Client: The target is a DUF4440 domain-containing protein from Listeria.

Its sequence is: MELTKENFQKLDQIHLSFENRHSMKEIIAILSDSYIEITQNGVIKDFSYYKSLKDLGDNTLEIIDYDIKILDETKVLSYYRLKNTSENSYTMRSNIWILENGSWKLTFHQGTKIV

The starting nanobody, numbered sequentially along the chain, is: QVQLVESGGGVVQPGRSLRLSCAASGFALKIYDVGWYRQAPGKQRELVASISMFGDTINYADSVKGRFTISRDNSKNTMYLQMNSLKPEDTAVYYCATGATLLGGRIRAVHWGQGTQVTVSS

The two are predicted to dock like this:
Amino acid sequence: MELTKENFQKLDQIHLSFENRHSMKEIIAILSDSYIEITQNGVIKDFSYYKSLKDLGDNTLEIIDYDIKILDETKVLSYYRLKNTSENSYTMRSNIWILENGSWKLTFHQGTKIV
Amino acid sequence: QVQLVESGGGVVQPGRSLRLSCAASGFALKIYDVGWYRQAPGKQRELVASISMFGDTINYADSVKGRFTISRDNSKNTMYLQMNSLKPEDTAVYYCATGATLLGGRIRAVHWGQGTQVTVSS
């Protein structure tokens, strides 16, 4: 996979798609065992939390204004605006993707409310 | 248990076709870039074909362009190599591999199959 914003947007779409958020299997497959998240409300969650879930709820999410910063050949920062269509609200998202054992894994996620 | 298993190799006459399959078990193929490699006797292993994780980048060795087609079927956890118009020079052990494309377009393979023999001779 070339390190382009188009390809990383497809990776970020995996954990944002409605279908995957209702089955979790696809989402767990792209999380690092060392995954850490800071929610938009300042709550810290990790891989073990997400491994135990059956779904992430029924929100419809849309990526807007997506871009990346290549940190090195194995580490990419992505950032974008996320629309929650169900709530008509917006947040900013930042992710760190790492190349881990031959596949790209999400190791860090932070959501930030837009005031 | 993590495995890649090749099948579909054999002995064929020049100009014939073979279809190689590589089935993954114990892991999801769809999160990897995938490729087919070959090694002829006395030669180094070489990349034959590769297809990226999302299918947006496909590469072929110059010696196989227009004759070979790589594909993947993520629903079957399997990749394929369709080999048409086979030549004696295509005689080799063929290996499937999964990994990631590094900057500069090289694949770092992390899973390898055991190989399947393809022999093209009259």
């Amino acid at each position: 996979m070339e390190l382009t914003k188009e390809n990383f947007q497809k990776l970020d779409q995996i954990h944002l798609s409605f279908e995957n958020r209702h089955s979790m299997k696809e989402i767990i497959a792209i999380l690092s065992d060392s995954y850490i998240e800071i929610t938009q409300n300042g709550v810290i969650k990790d891989f073990s939390y997400y491994k135990s879930l059956k779904d992430l709820g029924d929100n419809t999410l849309e990526i807007i204004d997506y871009d990346i910063k290549i940190l090195d050949e194995t580490k990419v920062l992505s950032y974008y605006r996320l629309k929650n269509t169900s709530e008509n609200s917006y947040t900013m998202r930042s992710n760190i993707w790492i190349l881990e054992n031959g596949s790209w894994k999400l190791t860090f996620h932070q959501g930030t409310k837009i005031v | 248990q993590v495995q890649l298993v090749e099948s579909g190799g054999g002995v064929v006459q020049p100009g014939r076709s073979l279809r190689l399959s590589c089935a993954a078990s114990g892991f999801a193929l769809k999160i990897y870039d995938v490729g087919w490699y070959r090694q002829a006797p006395g030669k180094q292993r070489e990349l034959v074909a590769s297809i990226s994780m999302f299918g947006d980048t496909i590469n072929y060795a110059d010696s196989v362009k227009g004759r070979f087609t790589i594909s993947r079927d993520n629903s079957k956890n399997t990749m394929y190599l369709q080999m048409n118009s086979l030549k004696p020079e295509d005689t080799a052990v063929y290996y499937c591999a999964t990994g990631a494309t590094l900057l500069g377009g090289r694949i770092r393979a992390v899973h390898w199959g055991q190989g399947t023999q393809v022999t093209v001779s009259s």

Consultant: Every structure and binding outcome here comes from computation rather than experiment.

Client: What's the verdict on S52F, in the nanobody's CDR2?

Consultant: Unfavourable, with weaker predicted binding. S52 only grazes the target's M1, and with phenylalanine there the nanobody has no reliable modelled position on the target. The ring may need more room than the serine occupies. The starting design remains the current lead.

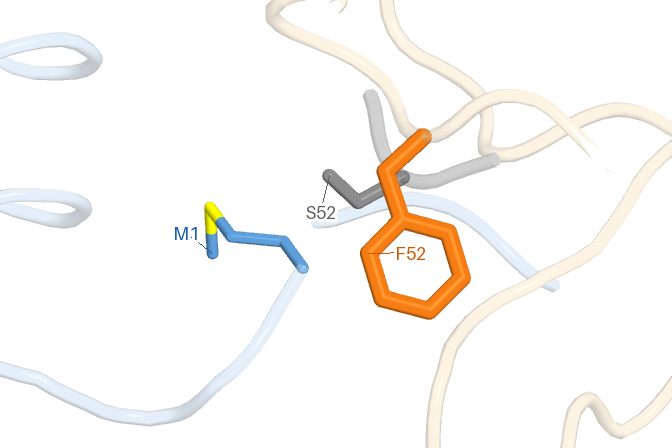
S52F near target M1, with the old side chain in gray, the new one in orange and the target in blue. Dashes in these pictures mark polar contacts in a single prediction; the description keeps to bonds found in a majority of the models.

Client: In terms of binding, is the CDR1 mutant Y32T an improvement or a regression?

Consultant: A predicted regression. Y32 lies against the target's G102 and S103, where a loop leads into a strand, while the mutant has no dependable pose. Glycine leaves the backbone accessible to a flat ring, and a short, branched threonine probably cannot cover that surface.

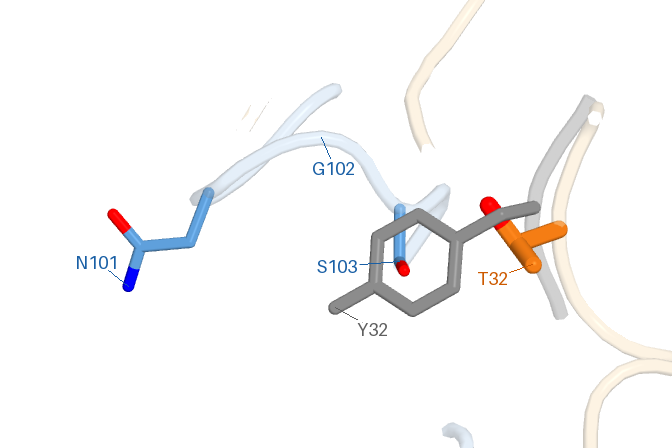
Y32T beside target N101, G102 and S103.

Client: With T101V in CDR3, is binding tightened or loosened?

Consultant: Loosened, by the look of the prediction. T101 makes marginal contact with target M1, and the mutant's placement is uncertain. Valine has nearly the same shape as threonine but carries a methyl in place of the hydroxyl, which suggests that the polar group is useful here.

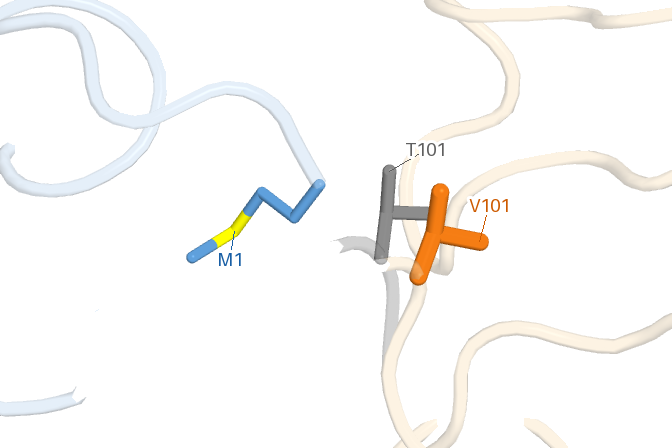
T101V next to target M1.

Client: Could Y32L give the binder a tighter hold?

Consultant: No, a looser hold is expected. The tyrosine's packing against target G102 and S103 gives way to a complex too uncertain to read. Leucine is sizeable and hydrophobic, so those properties alone seem insufficient at this position.

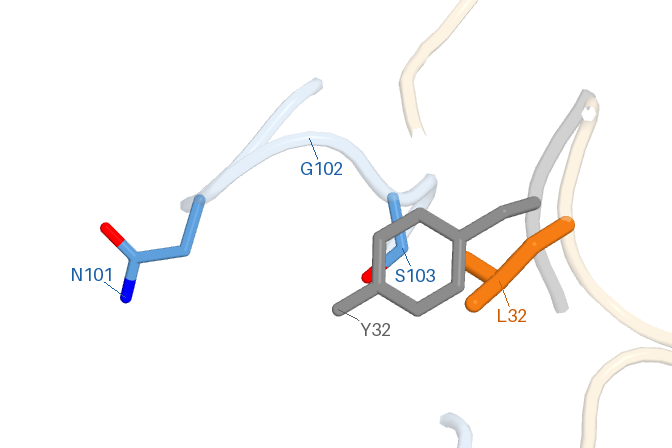
Y32L with target N101, G102 and S103.

Client: How would you tag A28L in CDR1: better, worse or tie?

Consultant: Better, as predicted. A28 has no consistent contact with the target, whereas L28 reaches K25 and E26 on a target helix. Both have charged tips, but their hydrocarbon stems offer a surface for leucine, and that extra reach plausibly explains the gain. In CDR2, T57 also gains a hydrogen bond to target E2, while binder D56 comes close to the like charge of that same glutamate. The A28L mutant becomes the current lead.

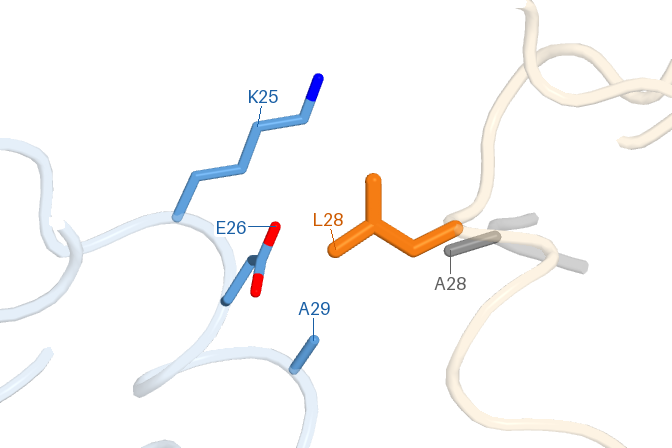
A28L alongside target K25, E26 and A29.

Client: I need a short answer for my report: what is the expected effect of Y32N?

Consultant: It is expected to diminish binding greatly. Where Y32 covers target G102 and S103, the asparagine mutant yields no trustworthy arrangement. A small polar amide is presumably a poor substitute for the broad face of a ring.

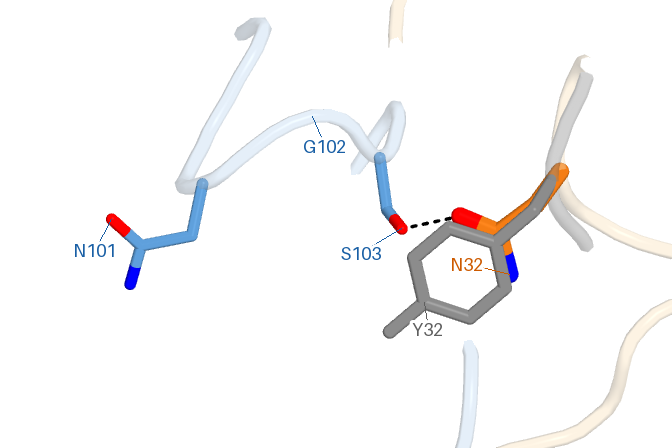
Y32N near target N101, G102 and S103.

Client: What's the verdict on L28E?

Consultant: Unfavourable, with weaker modelled binding than the current lead. L28 rests on target K25 and E26, and the glutamate mutant cannot be placed with confidence. Glutamate could in principle pair with K25, but repulsion from E26 and the loss of nonpolar packing may outweigh that. L28 stays.

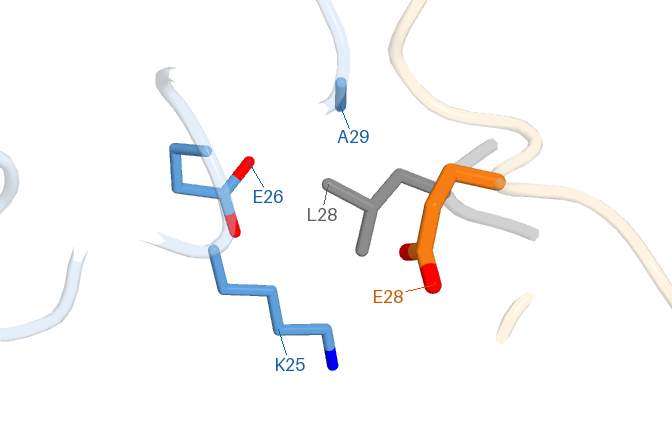
L28E beside target K25, E26 and A29.

Client: Is F54T in CDR2 an improvement or a regression over the current lead?

Consultant: A regression, by prediction. F54 nestles against target M1 and against N7, K10 and L11 on a helix. The mutant offers no reliable contacts to compare, but threonine is probably too small to span that patch.

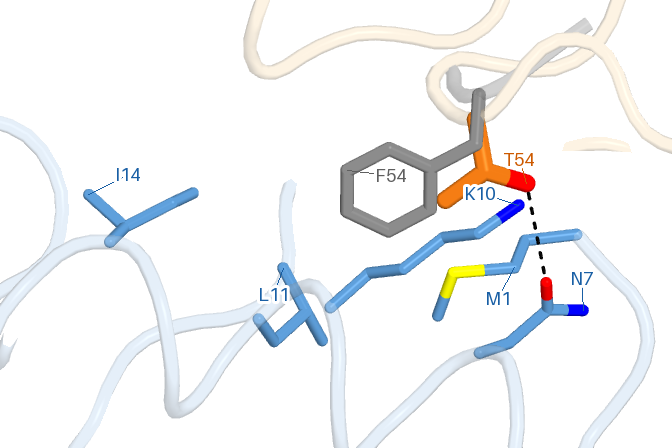
F54T among target M1, N7, K10, L11 and I14.

Client: Does I31L in CDR1 tighten binding or loosen it?

Consultant: It tightens it, going by the model. In the current lead, I31 touches target A29 and S103. L31 keeps A29 and exchanges S103 for the target's I30, so it now sits against neighbouring nonpolar helix residues. The two side chains are the same size but branch at different points, which suggests a gain from shape. I31L joins A28L in the current lead.

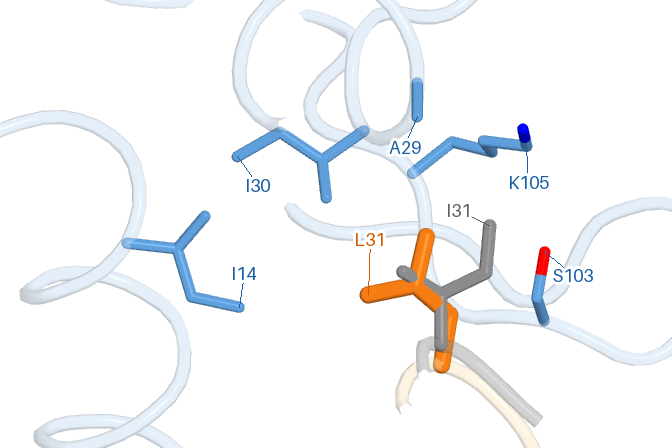
I31L with target I14, A29, I30, S103 and K105.

Client: Could G99I in CDR3 give a tighter hold on the target?

Consultant: Yes, a tighter hold is predicted. Binder position 99 only brushes target G102, before and after, so direct contact does not explain it. Elsewhere, binder L103 gains packing against target E73, while binder D56 loses its hydrogen bond to target N7 and binder A100 comes away from target L99. Replacing a flexible glycine may restrain or reshape CDR3. G99I is carried forward with A28L and I31L.

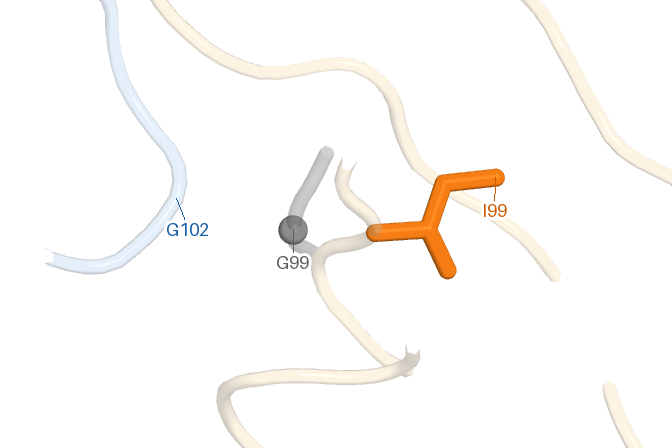
G99I near target G102.

Client: Tag the CDR3 mutant V110L as better, worse or tie.

Consultant: Worse, and by a large predicted margin. V110 packs against both N101 and G102 in a target loop, whereas L110 retains only G102. The longer side chain thus makes less contact, perhaps because valine's compact branching fits this loop more closely.

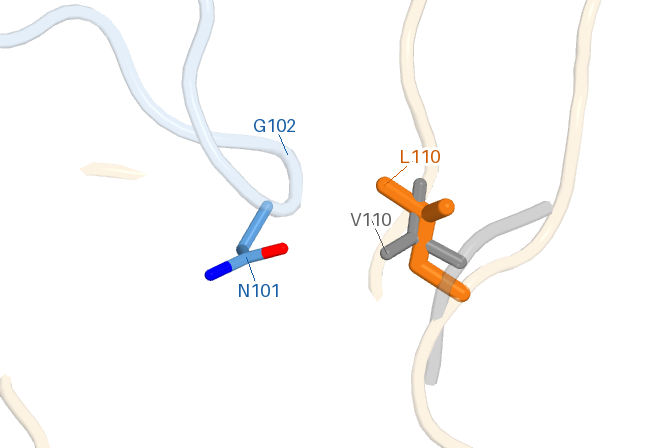
V110L against target N101 and G102.

Client: Briefly, what effect on binding should I expect from F54E?

Consultant: Expect it to fall sharply. F54 contacts target M1, N7, K10 and L11, and no convincing bound arrangement emerges with glutamate. K10 might look like a charge partner, but the replacement removes the ring and would put an acid near the nonpolar M1 and L11. Together with F54T, this points to a need for broad hydrophobic coverage.

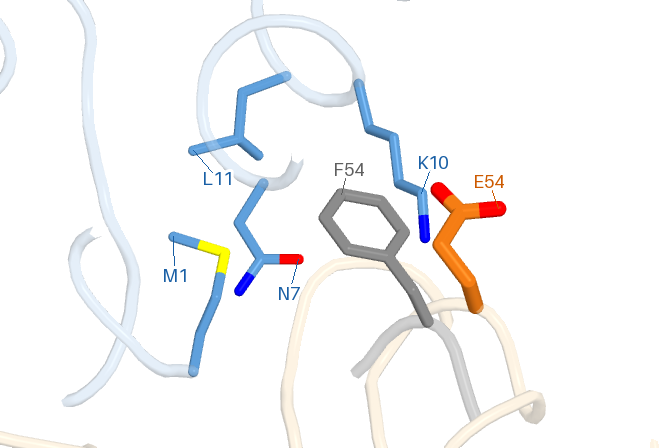
F54E among target M1, N7, K10 and L11.

Client: And the verdict on L102G in CDR3?

Consultant: Unfavourable: computed binding weakens. The binder's L102 lightly touches target E73 and L99, and glycine keeps only the faint contact with E73. Binder L28 regains packing against target K25, without making up the difference. The lost contact is so slight that added flexibility in CDR3 may be part of the cost.

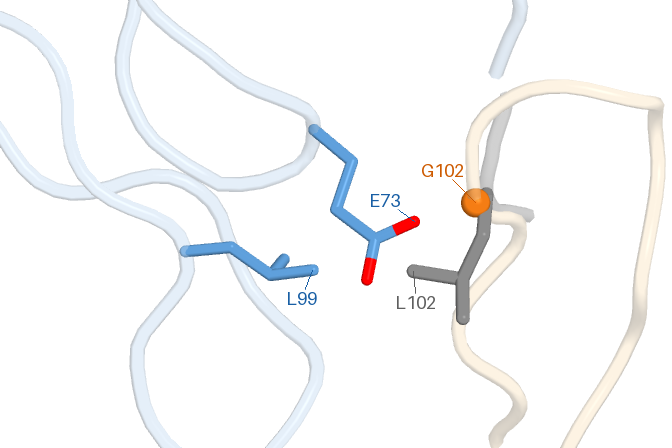
L102G near target E73 and L99.

Client: Is L103K, the next position along, an improvement or a regression?

Consultant: A large regression in predicted binding. Binder L103 packs against the target's L3 and E73. Lysine keeps the E73 packing and adds a backbone hydrogen bond to it, but loses L3, and no salt bridge appears despite the opposite charges. The hydrophobic contact seems to be worth more than the new polar one.

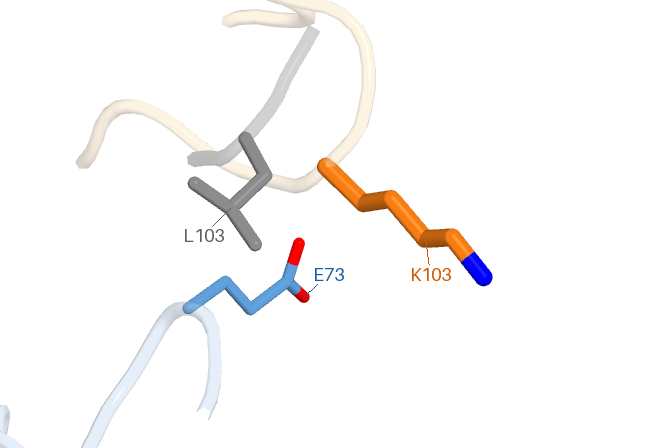
L103K beside target E73, with the old binder laid onto the new pose.

Client: With R106G in CDR3, is binding tightened or loosened?

Consultant: Loosened considerably, according to the prediction. Neither arginine nor glycine makes lasting contact with the target here, so the contacts leave this unexplained. An effect on the loop's shape or the binder's charge is possible.

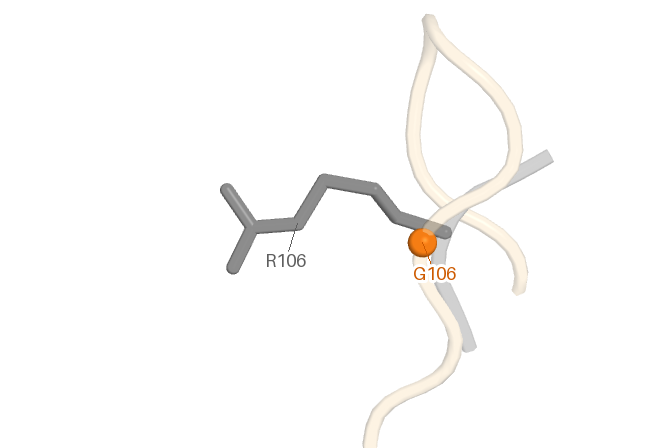
R106G, with no target residue close enough to be drawn.

Client: Could D33L in CDR1 strengthen the binder's hold?

Consultant: No, the modelled hold is much looser. D33 packs against target M1 and hydrogen bonds to its backbone, while the mutant has no well-defined pose. A leucine side chain cannot form that bond, which is a likely reason for the loss.

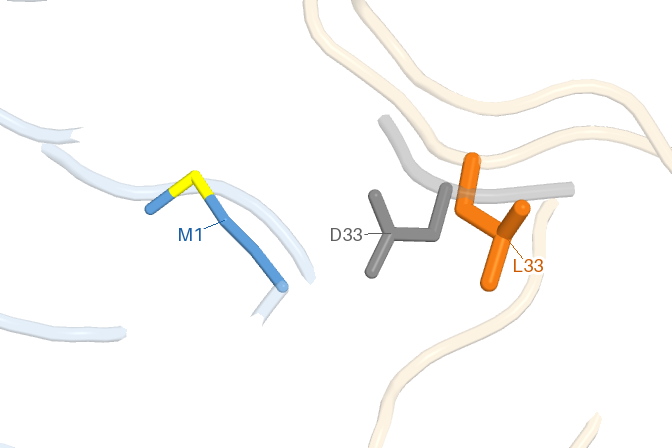
D33L next to target M1.

Client: Better, worse or tie for Y32I?

Consultant: Worse, with a steep predicted drop. I32 still touches target G102 and S103, as tyrosine does, and there is even added packing of binder L28 on target K25 and binder T101 on target M1. The contacts alone therefore do not account for it. Taken with the threonine, leucine and asparagine mutants, it suggests that tyrosine's flat ring, and possibly its hydroxyl, provides a fit the others lack.

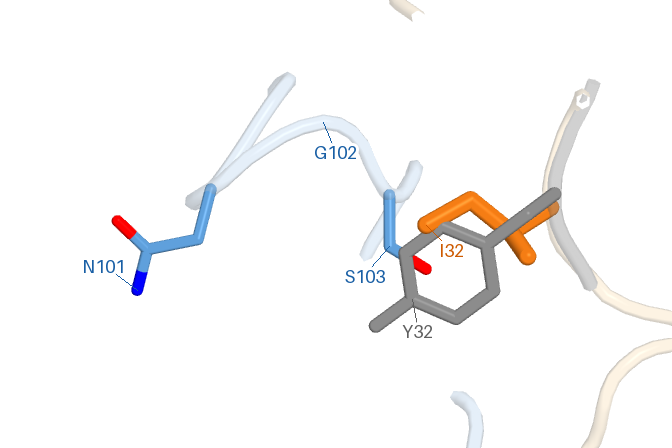
Y32I against target N101, G102 and S103.

Client: For my report, what is the expected effect of M53Y in CDR2?

Consultant: It is expected to diminish binding substantially. M53 lies against target M1 and L11, and tyrosine keeps both while also reaching I14. Binder L31 gains a backbone hydrogen bond to target S103 and binder T101 packs against M1, but binder L28 loses target E26. The rigid ring may shift the nanobody in a way that flexible methionine does not. The current lead keeps M53.

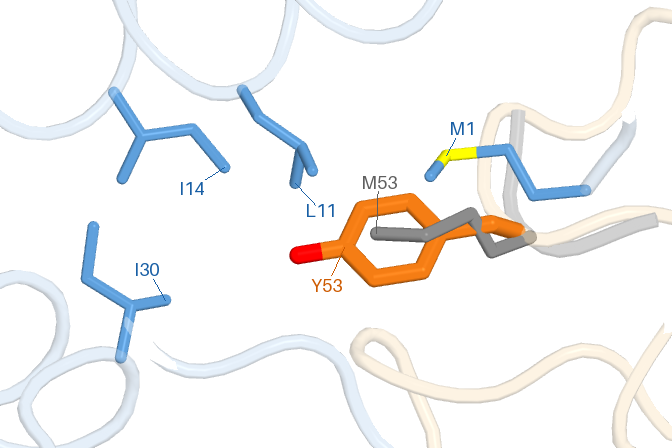
M53Y among target M1, L11, I14 and I30.

Client: Which design ranks best overall?

Consultant: The mutant combining A28L, I31L and G99I. Its predicted binding is far better than that of the starting design, and its interface is modelled with confidence.

Its sequence is: QVQLVESGGGVVQPGRSLRLSCAASGFLLKLYDVGWYRQAPGKQRELVASISMFGDTINYADSVKGRFTISRDNSKNTMYLQMNSLKPEDTAVYYCATIATLLGGRIRAVHWGQGTQVTVSS

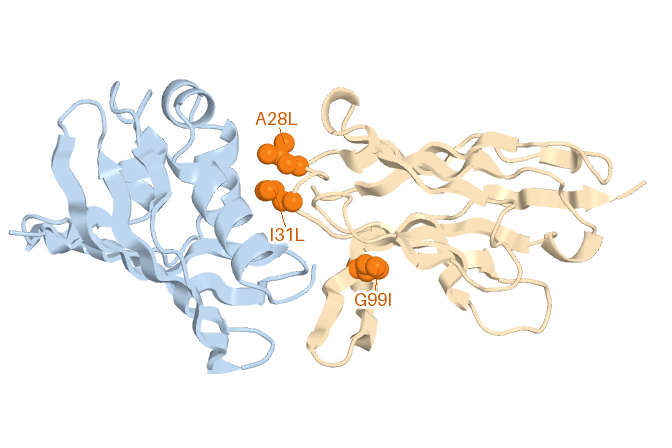
The whole final complex, with the target in pale blue, the binder in pale orange and the side chains that differ from the start as orange spheres.

Client: What does this target want from a binder?

Consultant: The predictions favour well-fitted nonpolar side chains against its helices. In CDR1, that means leucine at 28 against target E26 and leucine at 31 against target A29 and I30. In CDR2, it means flexible M53 against target M1 and L11, and aromatic F54 across target M1, N7, K10 and L11. Around the target's loops, they favour the binder's Y32 over G102 and S103, its compact V110 against N101 and G102, and its hydrophobic L103 against L3 and E73.

Polar contacts complete the modelled interface. Binder D33 and T101 both hydrogen bond to the backbone of target M1 in the final design, and each ranks above its nonpolar replacement. Binder K30 and D56 form salt bridges with target E26 and K10 respectively, although no mutant tests their contribution. In CDR3, the predictions also prefer I99, L102 and R106 to glycine, even though these residues have little or no contact with the target.

They argue against putting charge at binder positions 28, 54 or 103, removing the rings at 32 and 54, or adding bulk at 52, 53 and 110. An additional contact is not enough to improve predicted binding, and the side chain's fit with the rest of the interface appears to matter more.